Reading a minibinder against a DUF3168 domain protein, edit by edit

The surface covered here is a patch of β-strands with loops at its edge. The strands offer greasy and aromatic side chains, including a tryptophan and a phenylalanine, with exposed backbone between them. Around these sit charged groups: arginines on a loop and a strand, and acids nearby. A binder therefore has to fill a hydrophobic face and answer charge at its rim. The target is a DUF3168 domain-containing protein from Nocardiopsis, and the binder is an 82-residue helical minibinder.

Target sequence: MASAAWPLQQAIYQRLAGDTELTAITGVHDEVPEAATYPHVLIGEVVEEPDDSHDNQGLTVAFVLHIWSKYRGYGEIGRILAHLDRLLDRRPLTVDGFELVAIFREHHRMLRDPDPTIRHCPVRYRVWLNKER
Starting binder sequence: DEEEYEFNDRAMERFARFLNPEERRIAEEAYERMRRAGTLEERVEIFKEFLRRIFPDPEQQAFYLRQMMKYFMRRPDEEEEQ

The predicted pose of the binder on its target:
């Protein structure tokens, strides 16, 4: 099975960057920006996970979206997280060359940054993709 | 003939691993009801009820109903083809 990483990343970017409610409150980047503004969502690494399929027609893939915020407390992260889930969790997504079987939010973490003005929330999703028919 | 289906237990288990613990418990209850159902139509109705409990958005419900028919259920395979 050909790698799904690039087409999946493109689909995620297009879904997030094309949503006016999300982009009204945060930047969305598919690569680390030269000068970061806050808040923003960075599309992180896309990792294909081992599965016990005996053929190459099914893939389990994980990706992480990184929310970065300078808002005091977690209110801003919470609002962005809600939009990420609205856009991605359990929703169909067109991924070139693949058929999406399922996409679910797994978990998120609230991380402490050495700079106390910065809040970081990695949000993990899992995706089940099959070969396009 | 085309209406006779059985569960793809492997695919069902794979899907269940995506669910959180509360949702998985609801799914297990639905699965046991579906196993006891006598027709495909009854099984589909039970699955639709499950989808309404897990997915409040009708578009999500329709999507996963299609996924059920494509990936989570299969015709009994009496031949090696397919």
């Amino acid at each position: 099975m050909a790698s799904a990483a690039w087409p999946l990343q493109q689909a995620i970017y297009q879904r997030l960057a094309g949503d006016t409610e999300l982009t009204a409150i945060t930047g969305v980047h598919d690569e680390v920006p030269e000068a970061a503004t806050y808040p923003h969502v960075l599309i992180g690494e896309v990792v294909e996970e081992p599965d016990d399929s005996h053929d190459n027609q099914g893939l389990t893939v994980a990706f992480v979206l990184h929310i970065w915020s300078k808002y005091r407390g977690y209110g801003e992260i919470g609002r962005i997280l809600a939009h990420l889930d609205r856009l991605l969790d359990r929703r169909p997504l067109t991924v070139d060359g693949f058929e999406l079987v399922a996409i679910f939010r797994e978990h998120h973490r609230m991380l402490r940054d050495p700079d106390p003005t910065i809040r970081h929330c990695p949000v993990r999703y899992r995706v089940w993709l099959n070969k396009e028919r | 003939d085309e209406e006779e289906y059985e569960f793809n237990d492997r695919a069902m288990e794979r899907f269940a691993r995506f669910l959180n613990p509360e949702e998985r418990r609801i799914a297990e209850e639905a699965y046991e009801r579906m196993r006891r159902a006598g027709t495909l139509e009854e099984r589909v109705e039970i699955f639709k009820e499950f989808l309404r409990r897990i997915f409040p958005d009708p578009e999500q419900q329709a999507f996963y109903l299609r996924q059920m028919m494509k990936y989570f259920m299969r015709r009994p395979d009496e031949e090696e083809e397919q």

Every structure and every shift in binding described below is computed; nobody has measured any of it.

In the starting model, binder helices 1 and 4 do most of the work. Phe15 and Phe18 on helix 1 and Tyr64 on helix 4 gather around target Phe104, while Phe18 and Phe72 also reach target Trp128. This design is the first baseline.

The first mutant carries R14I, L19M and N20D. Binder Arg14 pairs with target Asp51, hydrogen-bonds target Thr60 and lies against target Trp128; Leu19 touches target Phe104; Asn20 has no steady contact. Predicted affinity decreases sharply, and the baseline stays. The model finds no trustworthy placement for the new side chains. One likely cost is the positive charge facing Asp51, which isoleucine cannot supply.

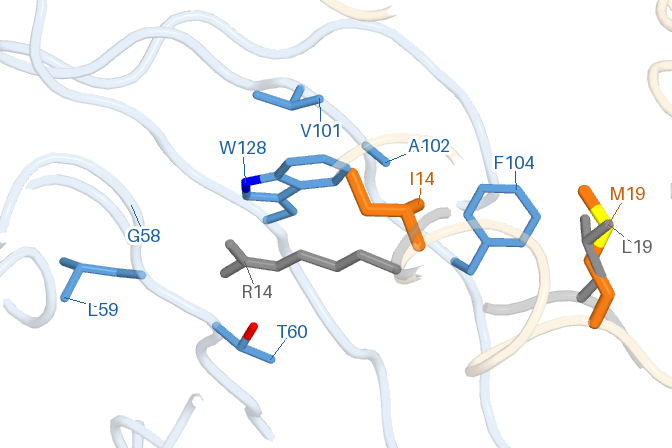
Close-up of R14I and L19M, laid onto the earlier design's pose, with the old side chains gray, the new ones orange and target residues such as Thr60, Phe104 and Trp128 blue. These views use one predicted model apiece and draw its polar contacts as dashes; the description keeps to bonds found in a majority of the models.

Next come F18R, F55Y and Q60M. Phe18 nestles among target Phe104, Arg126, Val127 and Trp128; Phe55 rests on target Arg90 and Phe104; Gln60 hydrogen-bonds the backbone of target Asp89 and lies over Arg90 and Arg91. The modelled interface deteriorates badly, so none of these edits is kept. No reliable contacts can be read, but a positive charge at 18, close to target Arg126, is a plausible problem.

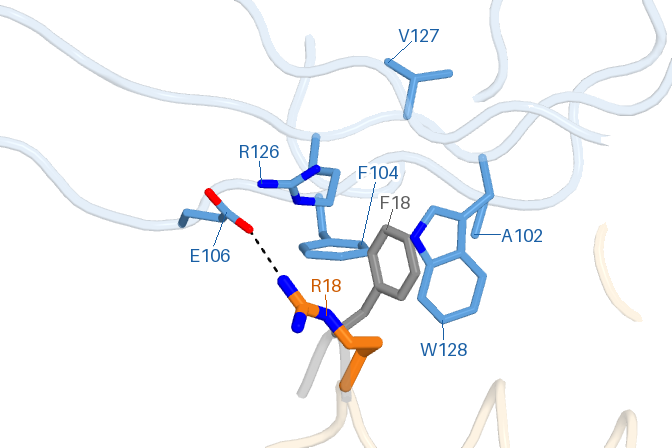
Close-up of F18R with target Phe104, Arg126, Val127 and Trp128.

Another mutant of the same baseline combines R17Y, D57E and Q60D. Arg17 only grazes target Arg126, Asp57 forms a salt bridge with target Arg91, and Gln60 has the contacts just described. The predicted effect is strongly negative, and the baseline is unchanged. Acids near arginines look sensible on charge alone, and with no dependable pose the contacts leave the cause open.

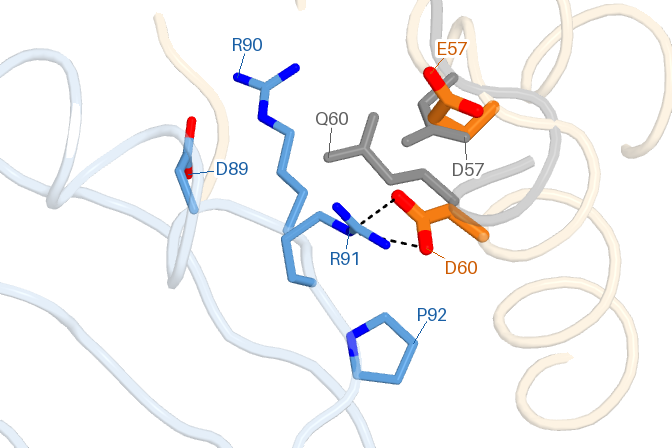
Close-up of Q60D and D57E with target Asp89, Arg90, Arg91 and Pro92.

R10Y, F55D and Y71F follow. Arg10 has no steady contact; Phe55 covers target Arg90 and Phe104; Tyr71 hydrogen-bonds target Glu99 and lies against Glu99, Val101 and Asn130. Predicted affinity decreases, though less drastically than before, and the edits are dropped. Tyr10 now reaches target His54 and Phe71 keeps its packing without the hydrogen bond, but Asp55 merely brushes Arg90. Aspartate is probably too small and polar to replace the phenylalanine's contact with Phe104.

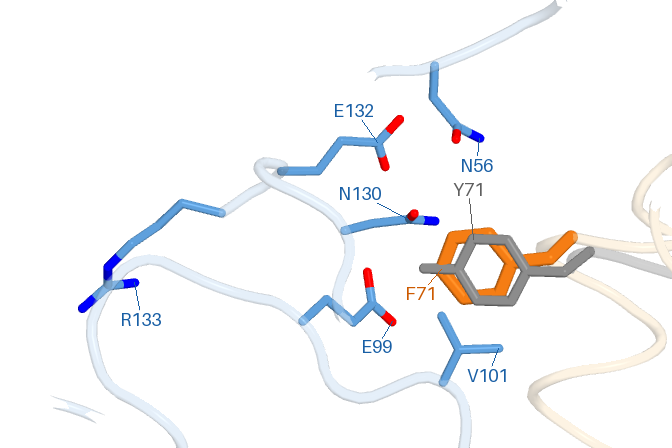
Close-up of Y71F with target Glu99, Val101 and Asn130.

Now F15M, R17F and N20V. Phe15 sits on target Phe104, Arg17 has only its slight contact with target Arg126, and Asn20 touches nothing steadily. The modelled interface deteriorates severely, and the baseline holds. Its contacts cannot be trusted; losing an aromatic ring opposite Phe104 may contribute, but the three edits are not separated.

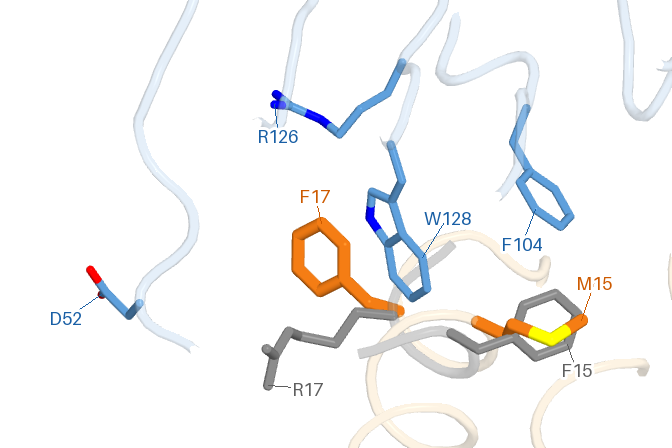
Close-up of F15M and R17F with target Phe104, Arg126 and Trp128.

D57G, E59W and F63L work along the rim. Asp57 pairs with target Arg91, Glu59 just meets that same arginine, and Phe63 lies against target Pro92 and Leu100. Again the predicted effect is heavily negative, and nothing is carried forward. No confident arrangement emerges. Glycine has no side chain with which to answer Arg91, which is one likely loss.

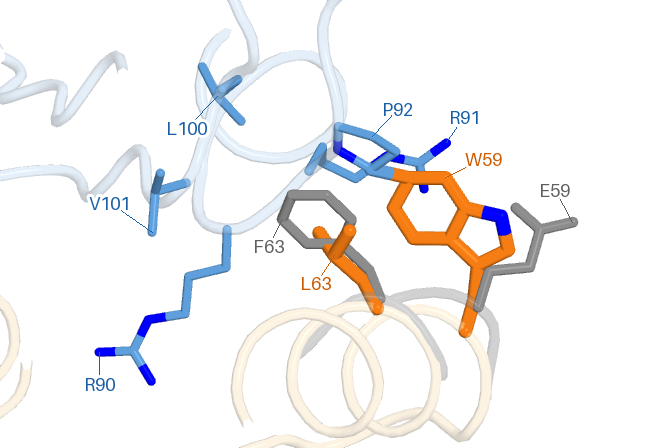
Close-up of F63L and E59W with target Arg91, Pro92 and Leu100.

The next mutant has R10Q, E23S and Q67E. Arg10 lacks a steady partner, Glu23 forms a salt bridge with target Arg90, and Gln67 hydrogen-bonds the backbone of target Leu100 and Val101. Predicted affinity falls steeply, leaving the baseline in place. The new contacts are unresolved, but serine carries no charge to pair with Arg90, a probable part of the penalty.

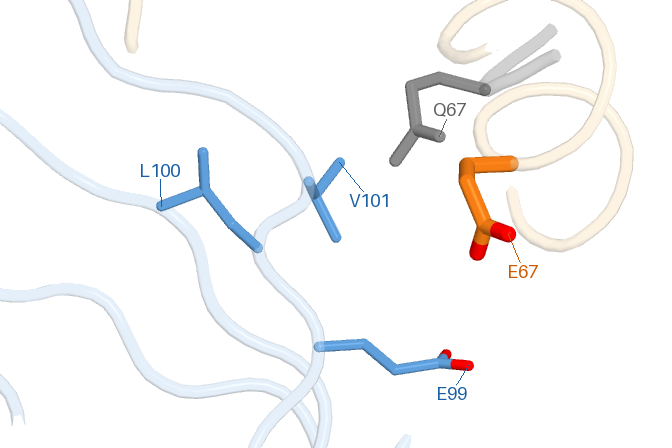
Close-up of Q67E with target Glu99, Leu100 and Val101.

F18Q, I54L and F63L return to two familiar positions. Phe18 occupies its mostly hydrophobic site, Ile54 grazes target Arg90, and Phe63 contacts target Pro92 and Leu100. The modelled interface is much worse, and the edits are discarded. The pose is not dependable; a polar glutamine in place of Phe18 likely suits the aromatic surroundings poorly.

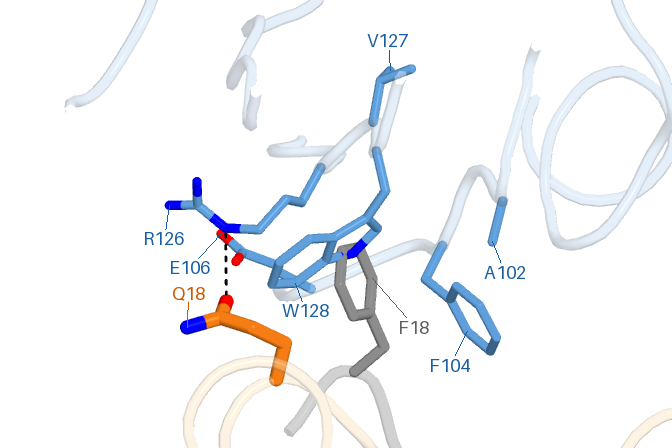
Close-up of F18Q with target Phe104, Val127 and Trp128.

D57N, Y64I and F72Y come next. Asp57 pairs with target Arg91; Tyr64 lies on target Arg90, Ala102 and Phe104 and hydrogen-bonds the backbone of Ile103; Phe72 contacts target Trp128. The predicted effect is strongly negative, and the baseline stands. Here the contacts are readable: Asn57 only brushes Arg91, Ile64 keeps Ala102 alone, and Tyr72 still meets Trp128. Isoleucine lacks both the ring and the hydroxyl of Tyr64, a likely source of damage.

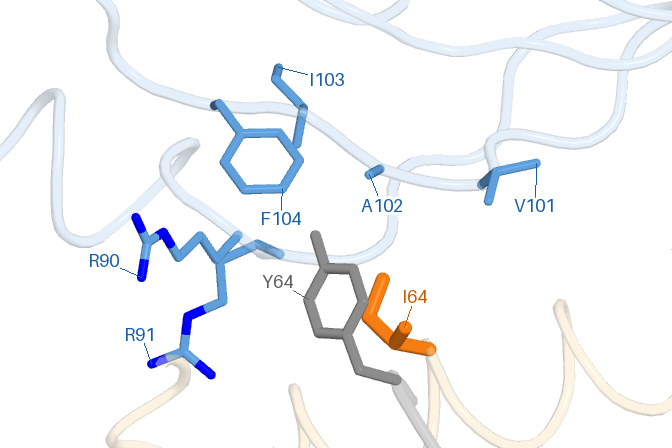
Close-up of Y64I with target Arg90, Ala102, Ile103 and Phe104.

F18W, F63Y and Q67Y place larger aromatics at three contact sites: Phe18 in its cluster around target Phe104 and Trp128, Phe63 on target Pro92 and Leu100, and Gln67 at the backbone of target Leu100 and Val101. Predicted affinity drops heavily, and the baseline does not move. No pose is secure enough to explain it, though added bulk in an already packed interface is a reasonable suspect.

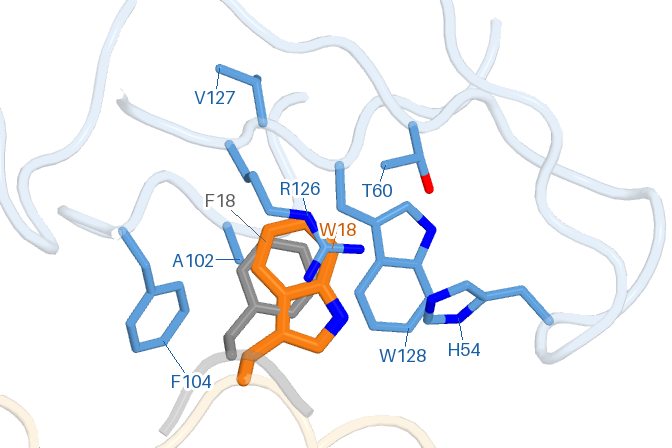
Close-up of F18W with target Ala102, Phe104, Arg126 and Trp128.

M12F, V44A and Y71F form the next mutant. Met12 and Val44 have no steady target contact, while Tyr71 hydrogen-bonds target Glu99 and packs around it. The modelled interface deteriorates, by a moderate margin, and the baseline is retained. Phe12 and Ala44 remain without contacts; Phe71 keeps the packing. In this setting, the missing tyrosine hydroxyl is the clearest candidate for the loss.

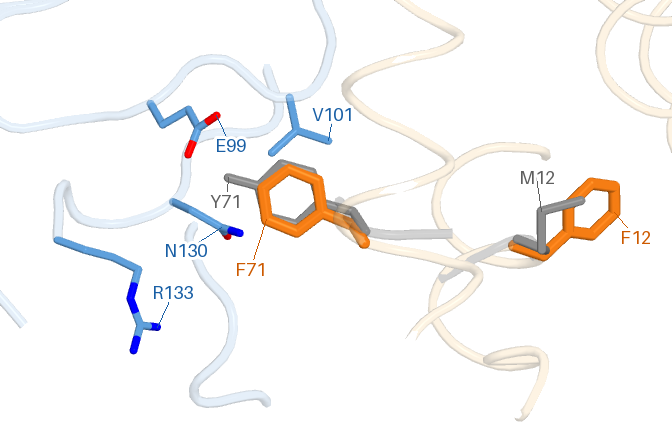
Close-up of Y71F and M12F with target Glu99, Val101 and Asn130.

R14K, R17S and P56S are tried together. Arg14 engages target Asp51, Thr60 and Trp128, Arg17 barely meets target Arg126, and Pro56 has no steady contact. Predicted affinity increases, and all three edits enter the baseline. Lys14 reproduces every contact of Arg14, and Ser17 gains a hydrogen bond to Arg126, although Tyr64 loses one to the Ile103 backbone. Removing a positive charge beside Arg126 may help.

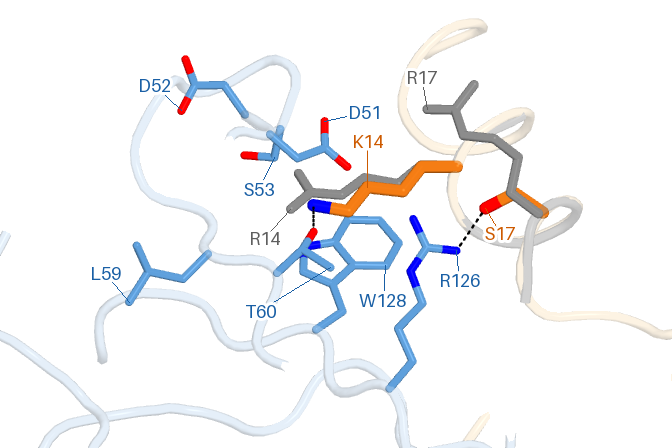
Close-up of R14K and R17S with target Asp51, Thr60, Arg126 and Trp128.

On this new baseline, the edits are Q60I, F63H and Y71F. Gln60 now lies against target Arg91, Phe63 still covers target Pro92 and Leu100, and Tyr71 holds target Glu99. The modelled interface improves again, and these three edits join the baseline. Ile60 retains its contact, and His63 keeps the packing while adding hydrogen bonds to the backbone of Leu100 and Val101. Phe71 turns to target Trp128, as does Met68. Histidine's mix of ring and polar groups plausibly suits this spot, but the gain belongs to the set.

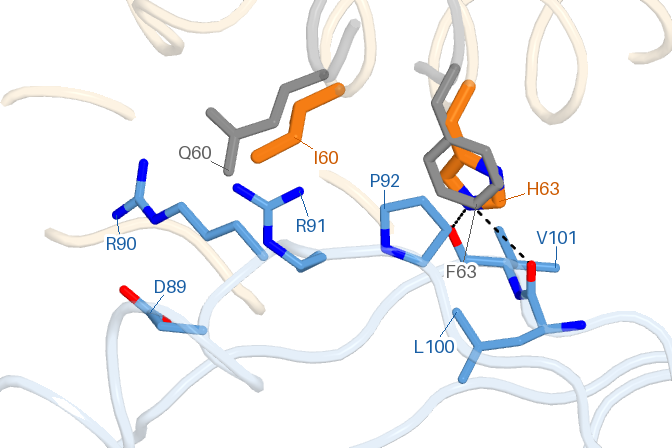
Close-up of F63H and Q60I with target Arg91, Pro92, Leu100 and Val101.

K14R, I60Q and H63F revisit those positions. Lys14 hydrogen-bonds target Thr60 and lies on Trp128, Ile60 touches target Arg91, and His63 has its packing and backbone hydrogen bonds. Predicted affinity decreases, and the baseline keeps its lysine, isoleucine and histidine. Arg14 matches Lys14's contacts, and Gln60 regains the Asp89 backbone, but Phe63 only packs. Phenylalanine cannot make histidine's hydrogen bonds, which probably matters.

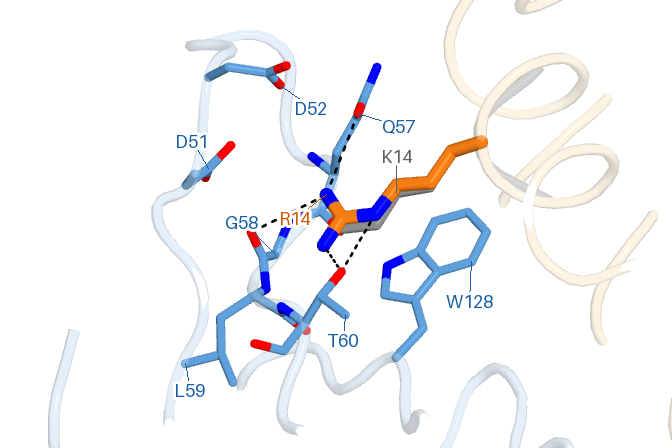
Close-up of K14R with target Asp51, Thr60 and Trp128.

R10N, A11W and K14L all lie on helix 1. Arg10 grazes target His54, Ala11 grazes target Trp128, and Lys14 contacts target Thr60 and Trp128. The predicted effect is sharply negative, so the baseline remains. The whole pose shifts: Trp11 loses its contact, Leu14 packs on Val101 and Trp128, and Phe15 leaves Phe104. Leucine cannot hydrogen-bond Thr60, one likely weakness.

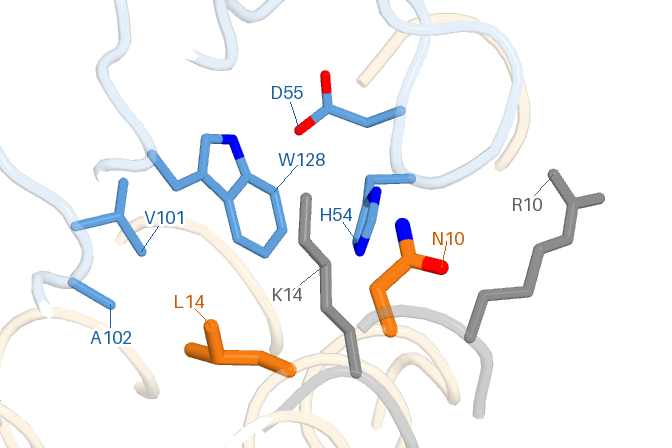
Close-up of K14L and R10N, with the old binder laid onto the new pose, beside target His54, Val101 and Trp128.

The last mutant carries K14E, I54M and I60E. Lys14 has its contacts with target Thr60 and Trp128, Ile54 skims target Arg90, and Ile60 rests on target Arg91. The modelled interface deteriorates greatly, and the baseline is final. Yet Glu14 keeps Lys14's contacts and adds a salt bridge to Arg126, while Glu60 gains one to Arg91. The listed contacts do not explain the drop; an acid at 14, near target Asp51, may be unfavorable.

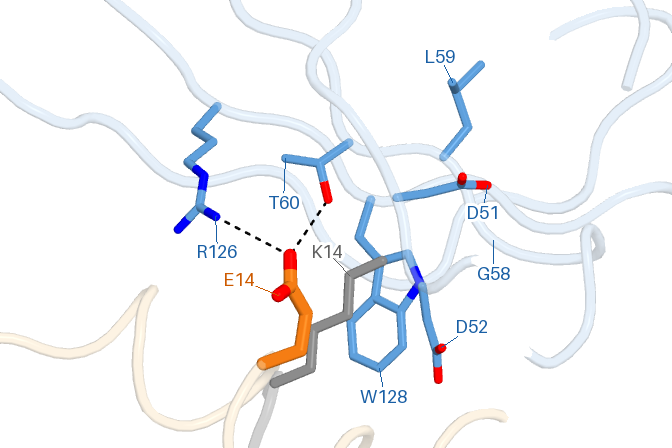
Close-up of K14E with target Asp51, Thr60, Arg126 and Trp128.

The overall best is thus the design carrying R14K, R17S, P56S, Q60I, F63H and Y71F, with a large predicted gain over the start.

Final binder sequence: DEEEYEFNDRAMEKFASFLNPEERRIAEEAYERMRRAGTLEERVEIFKEFLRRIFSDPEIQAHYLRQMMKFFMRRPDEEEEQ

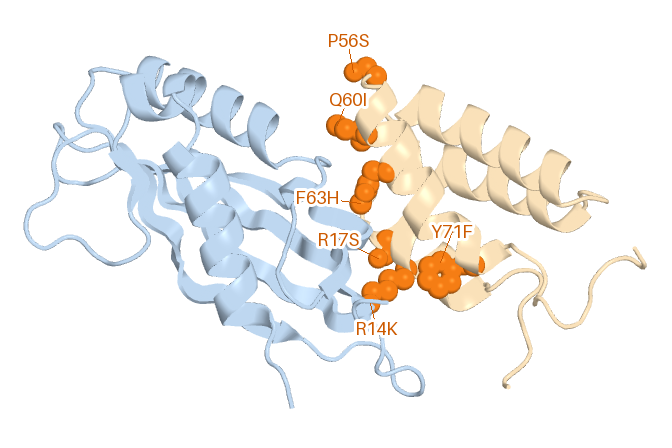
The whole final complex, with the target pale blue, the binder pale orange and the side chains that differ from the start shown as orange spheres.

What does this target want from a binder? The predictions favor phenylalanine at 18, in the cluster around target Phe104 and Trp128; arginine, glutamine and tryptophan there all accompany large losses. Phe15, Phe55 and Tyr64 look worth keeping for similar aromatic contacts. Position 14 favors a long basic side chain, with isoleucine, leucine and glutamate all in poor mutants; lysine versus arginine is not settled. At the rim, Asp57 and Glu23 answer target Arg91 and Arg90, and mutants that replace them fare badly.

Position 63 favors a ring that can also hydrogen-bond the target backbone. Histidine does so in the best design, whereas leucine and tyrosine appear only in much weaker sets. Gln67 is also best left alone. At 60, isoleucine sits in the best design, while aspartate, glutamate and methionine accompany large losses, so extra acids near the arginines are no safe bet. At 17, small serine looks preferable to bulky aromatics. Position 71 depends on context: phenylalanine appears in both weaker and stronger mutants. Because every mutant combines three edits, these are leanings to test one at a time, not isolated effects.